# Designing a minibinder against a DinB family protein

An arginine stands out at this site on a DinB family protein from Bacteroidota. It shares a helix with a glutamate and a phenylalanine, offering a binder both charges and a nonpolar surface close together. The structures and outcomes here all come from computational prediction, so the real proteins may behave differently.

Target sequence: MTKTGTLLWLEQLFERDINRLIEEIGLYPDDGSLWKVLPGTTNTGGNLALHLAGNIHLFIGKLIGKADYTRDRESEFSMNGLTKEQVVEKVVAAKEAALAGLISMPETDLEELYPIEVFKKPMKSGYFLIHLNGHLNYHLGQINYHRRVVSAM

Starting binder, 91 residues: GPLTDDERRRFEAIARNFLTTASRESGVDYSGDLARVFEVLRQGNVDLALGILERVLDEVYAQSPAKAAPAKPYLDAFEELFAEIYPLEPG

The binder's third helix lies against that arginine, Arg73, and its neighbours Glu74 and Phe77. The fourth helix meets a target loop carrying Phe119 and Lys120, while the binder's tail reaches the target's Tyr138.

## The third and fourth helices

With Glu80Tyr, in the binder's fourth helix, computed binding stays about level. The glutamate rests against the target's Lys120, whereas the tyrosine only grazes Phe119 and Lys121, and binder Glu89 loses its hydrogen bond to target His139. Neither lost contact seems essential, and the starting design remains the running best.

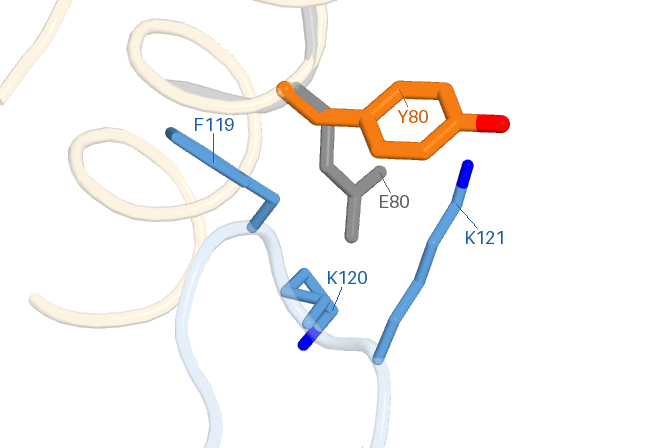
Glu80Tyr, with the old side chain in gray, the new one in orange, and target Phe119, Lys120 and Lys121 in blue. Each close-up shows one of several predicted models, with close polar atoms joined by dashes; the text goes by what most predictions agree on, which may be fewer bonds.

Pairing Gly51Tyr in the third helix with Glu89Lys in the tail sends computed binding far down. Gly51 originally brushes the target's Arg73 and Glu74, and Glu89 hydrogen-bonds to its Tyr138 and His139. The variant cannot be placed reliably on the target. A ring may not fit where glycine sat, or the charge reversal may unsettle the tail, but these effects cannot be separated.

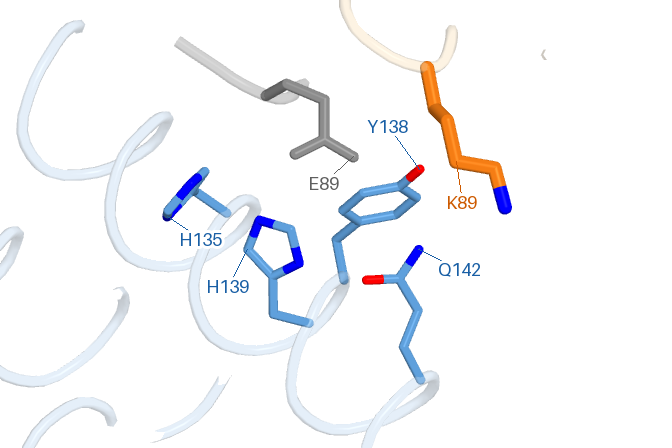
Glu89Lys, overlaid on the earlier design's pose, with target His135, Tyr138, His139 and Gln142.

Leu50Met together with Glu79Arg also takes computed binding down sharply. Leu50, in the third helix, leans against target Arg73, while Glu79, in the fourth, has no lasting partner on the target. The variant's position is too uncertain to read new contacts. Altered packing or extra positive charge could be responsible, and both edits are dropped.

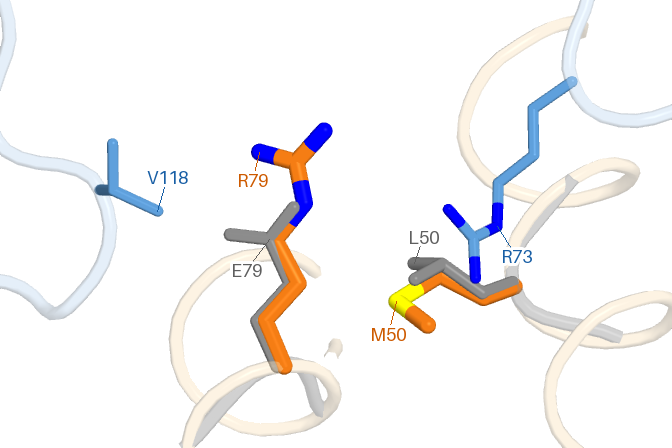
Leu50Met and Glu79Arg, overlaid on the earlier design's pose, with target Arg73 and Val118.

The next variant combines Tyr30Arg and Phe82Trp, and computed binding goes up, making it the running best. Binder position 30, in a loop, has no stable target contact before or after. In the fourth helix, Phe82 skims target Arg73, but the tryptophan keeps no regular contact. Elsewhere, binder Glu54 settles against Arg73, while Glu80 and Glu89 let go of the target's Lys120 and His139, respectively. These contacts do not clearly explain the gain, and neither edit can take sole credit.

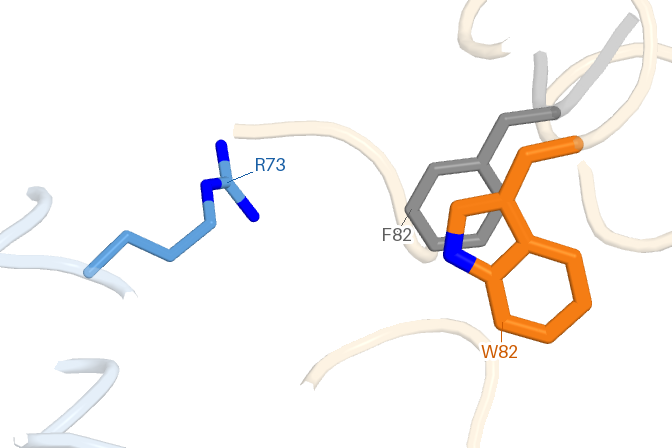
Phe82Trp, shown with target Arg73.

## Facing the target's Arg73, Glu74 and Phe77

Asp47Asn, in the binder's third helix, moves computed binding up and is carried forward. Both side chains lie against target Phe77, but the aspartate hydrogen-bonds to target Asn43 and the asparagine to Arg73. Binder Asn45 now bonds to Asn43, and binder Gln43 gains a backbone hydrogen bond with target Thr42. A neutral amide of nearly the same size may allow a better arrangement of these polar groups.

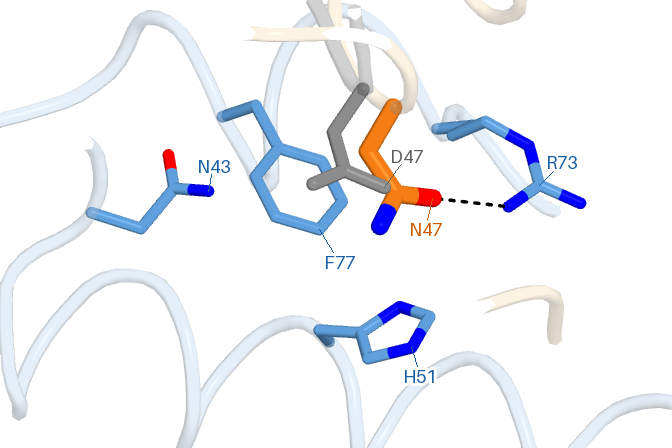
Asp47Asn among target Asn43, His51, Arg73 and Phe77.

When Arg55Met and Ala83Ile are made together, computed binding goes down steeply. Binder Arg55 normally lies along target Glu74 and forms a salt bridge with it, while Ala83 in the fourth helix sits against target Phe119. No dependable model of the new complex emerges. Methionine cannot keep the salt bridge, and branched isoleucine may crowd Phe119, so either edit could be the cause.

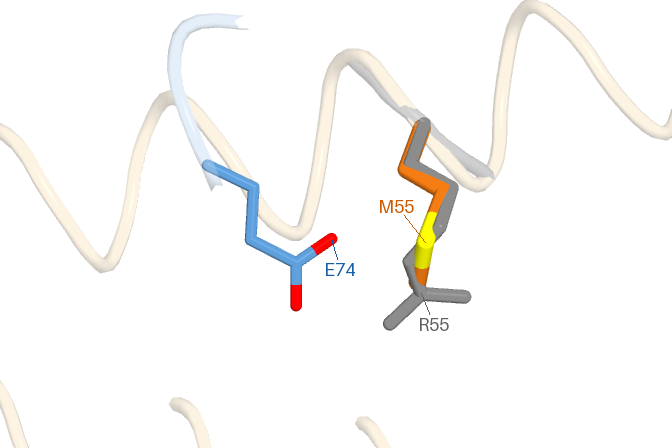
Arg55Met, overlaid on the earlier design's pose, with target Glu74.

Asn47Leu brings computed binding down by a wide margin. Leucine still meets target Phe77 but cannot hydrogen-bond to Arg73, and the backbone bonds from binder Gln43 to target Thr42 and from binder Gly91 to target Asn55 disappear. New tail contacts with the target's Arg73, His131 and His139 do not compensate. Since leucine is close to asparagine in size, polarity probably matters here.

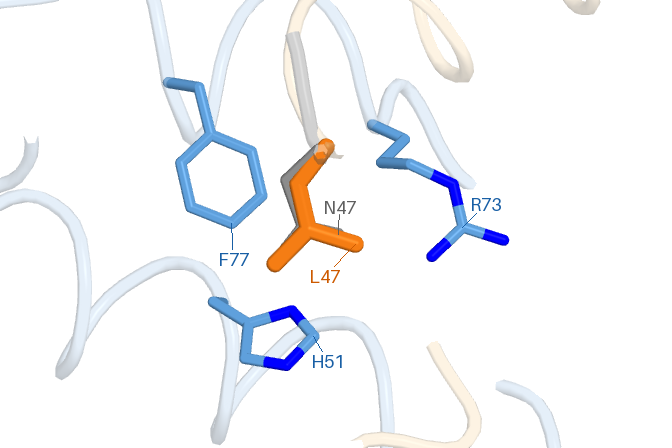
Asn47Leu beside target His51, Arg73 and Phe77.

## The tail and the target's histidines

With Pro90Phe in the binder's tail, computed binding goes up, and this variant becomes the running best. Both residues nestle against target Phe119 and make a backbone hydrogen bond to His135, so the contacts alone do not explain the gain. Phenylalanine may cover the nonpolar surface better, or removing proline may let the tail relax.

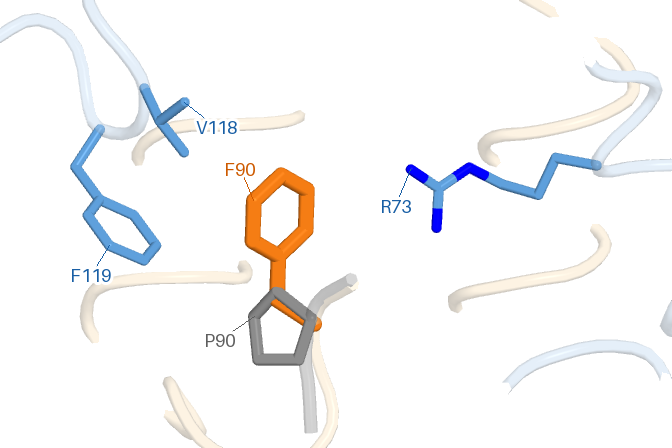
Pro90Phe with target Arg73, Val118 and Phe119.

Back in the third helix, Asn47Tyr drives computed binding far down. Tyrosine keeps contact with target Phe77 and reaches His51 and His139, hydrogen-bonding to the latter. However, position 47 gives up its bond to Arg73, and binder Phe90 loses its backbone bond to His135, although binder Gly91 gains one to Arg73. As with leucine, added contacts apparently cannot replace a compact polar group.

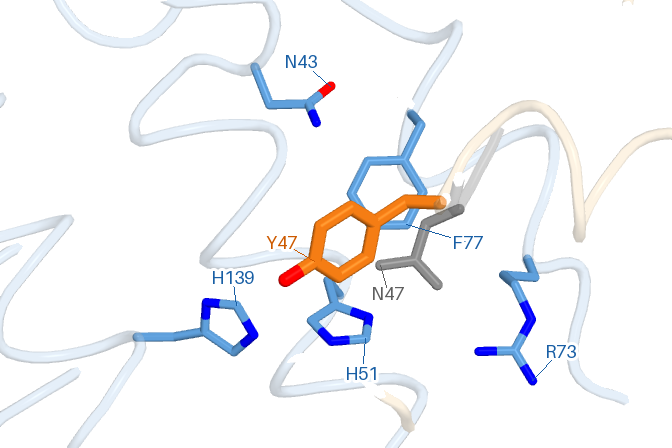
Asn47Tyr amid target Asn43, His51, Arg73, Phe77 and His139.

After Leu88Gly, computed binding goes down. This tail leucine rests on target Tyr138, whereas glycine makes only glancing contact with His135. Losing the nonpolar side chain, and perhaps loosening the tail, seems to outweigh a new backbone bond between binder Gly91 and target Arg73. Leu88 stays.

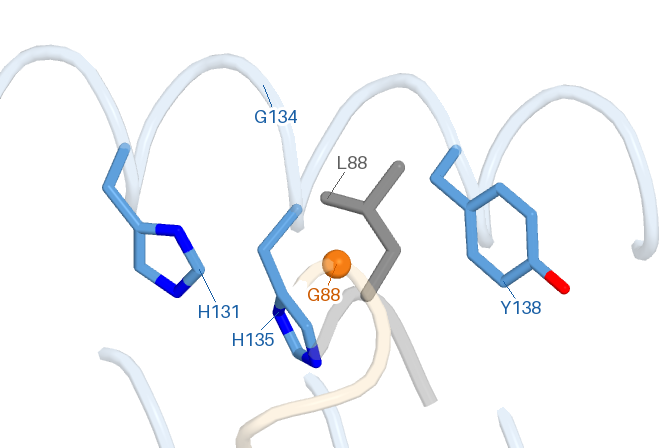
Leu88Gly with target His131, Gly134, His135 and Tyr138.

## The second helix and a neighbouring loop

Combining the reversion Arg30Tyr with Arg36Lys leaves computed binding essentially unchanged. Neither residue at binder position 30 engages the target consistently. Arg36, in the second helix, forms a salt bridge with target Glu74 that the shorter lysine does not maintain. The running best keeps both arginines.

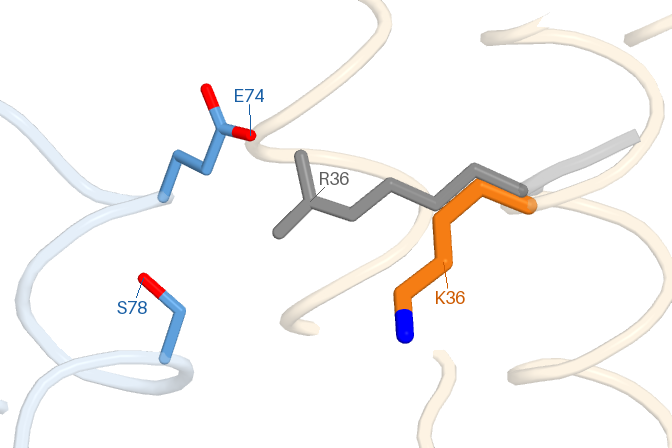
Arg36Lys from the paired variant, with target Glu74 and Ser78.

Arg36Lys alone likewise holds computed binding steady and is not kept. The bridge to target Glu74 again disappears, so it looks dispensable. Comparing these two variants also suggests that binder position 30 matters little at this stage. That points toward Phe82Trp as the source of the earlier gain, although it is not tested alone.

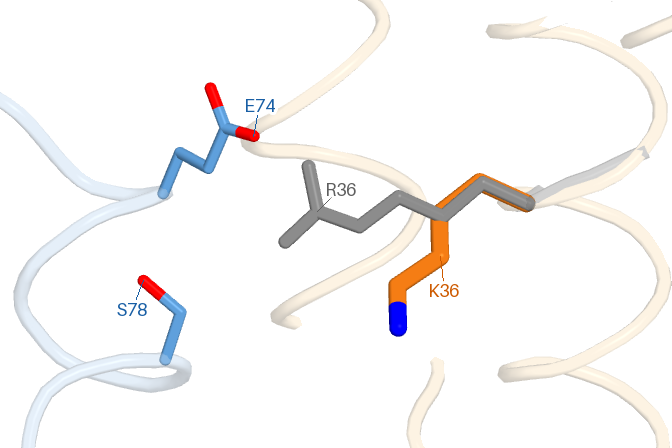
Arg36Lys as a single edit, with target Glu74 and Ser78.

## Around the target's Arg73 and Phe119 loop

Phe90Val makes little difference to computed binding. Valine preserves the tail's contact with target Phe119, its backbone bond moves from His135 to His131, and binder Glu79 gains a salt bridge with target Lys120. An aromatic ring therefore seems unnecessary at position 90, though the running best retains phenylalanine.

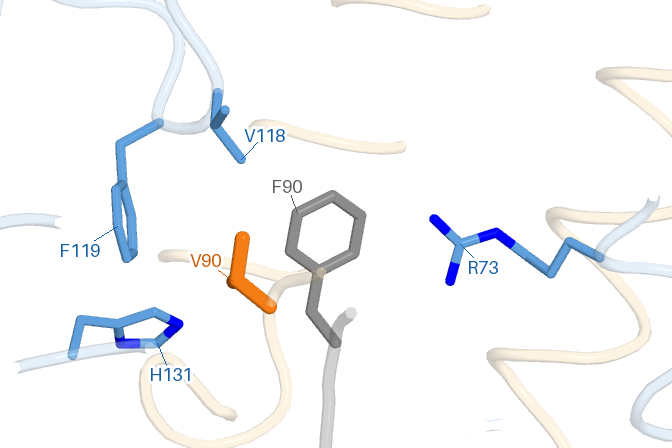
Phe90Val with target Arg73, Val118, Phe119 and His131.

Restoring the original aspartate with Asn47Asp takes computed binding down. Contact with target Phe77 survives and the hydrogen bond to Arg73 becomes a salt bridge, but binder Asn45 comes away from target Thr42. Pairing opposite charges is not automatically a gain: stripping water from a carboxylate may cost more than this bridge returns. Asn47 stays.

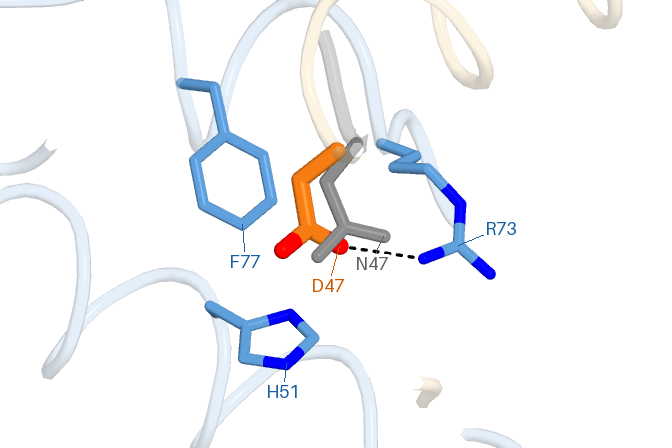
Asn47Asp beside target His51, Arg73 and Phe77.

For Glu54Trp, in the third helix, computed binding is about the same. The glutamate lies against target Arg73 in a salt bridge, while the tryptophan only brushes it. Binder Asn47 and Phe90 gain hydrogen bonds to target Asn43 and His131, respectively. Binder Leu48 trades target Glu74 for Ser78, and binder Asp76 loses its hold on Lys120. The gains and losses may cancel, and the edit is not adopted.

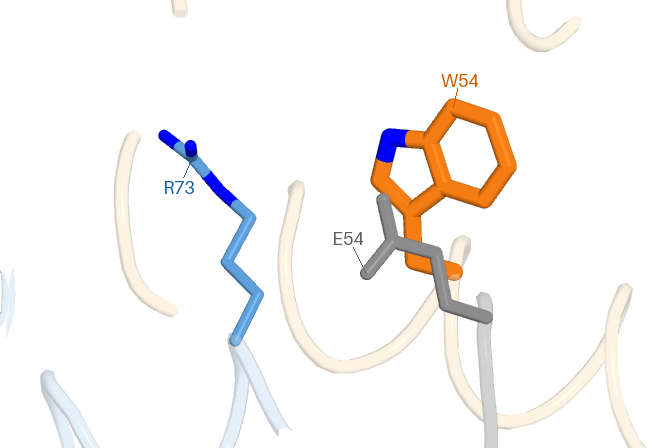
Glu54Trp next to target Arg73.

Glu80Gln, in the fourth helix, leaves computed binding roughly where it is, and the running best stands. Both side chains rest against target Lys120, suggesting that this contact does not depend on a negative charge.

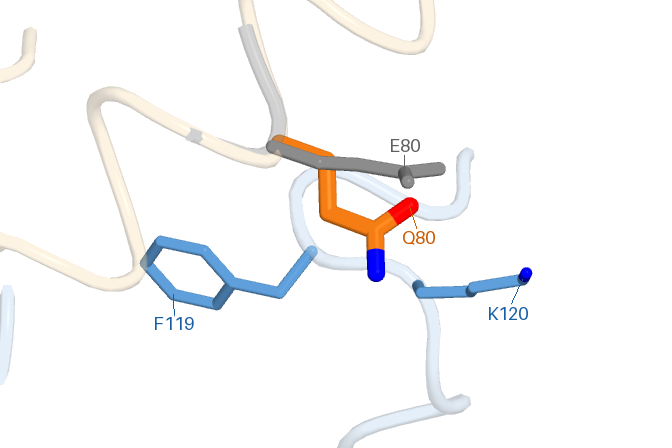
Glu80Gln with target Phe119 and Lys120.

## The whole interface

The overall best design carries Tyr30Arg, Asp47Asn, Phe82Trp and Pro90Phe, and its computed binding is far above that of the start.

Final sequence: GPLTDDERRRFEAIARNFLTTASRESGVDRSGDLARVFEVLRQGNVNLALGILERVLDEVYAQSPAKAAPAKPYLDAFEELWAEIYPLEFG

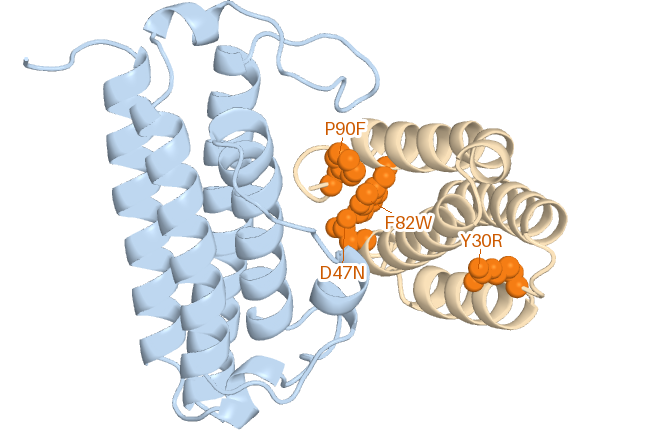
The final complex, with the target in pale blue, the binder in pale orange, and side chains that differ from the start as orange spheres.

The predictions favor a compact, neutral, polar side chain at binder position 47, touching target Phe77 and hydrogen-bonding to Arg73. Asparagine does best among those tried, aspartate worse, and leucine and tyrosine much worse. In the tail, they favor leucine over glycine at 88, against target Tyr138, and a nonpolar residue such as phenylalanine or valine in place of proline at 90, against target Phe119. Trp82 is worth retaining, although its role is unexplained. Binder positions 30, 36, 54 and 80 tolerate the replacements tried.

The predictions also favor keeping binder Leu50 and Gly51 by target Arg73, Arg55 paired with Glu74, Ala83 against Phe119, and Glu89 bonded to Tyr138. That evidence comes only from paired edits, so it does not show that each is essential. Still, the cautious course is to avoid adding bulk at 51 or 83, removing the charge at 55, or reversing it at 89.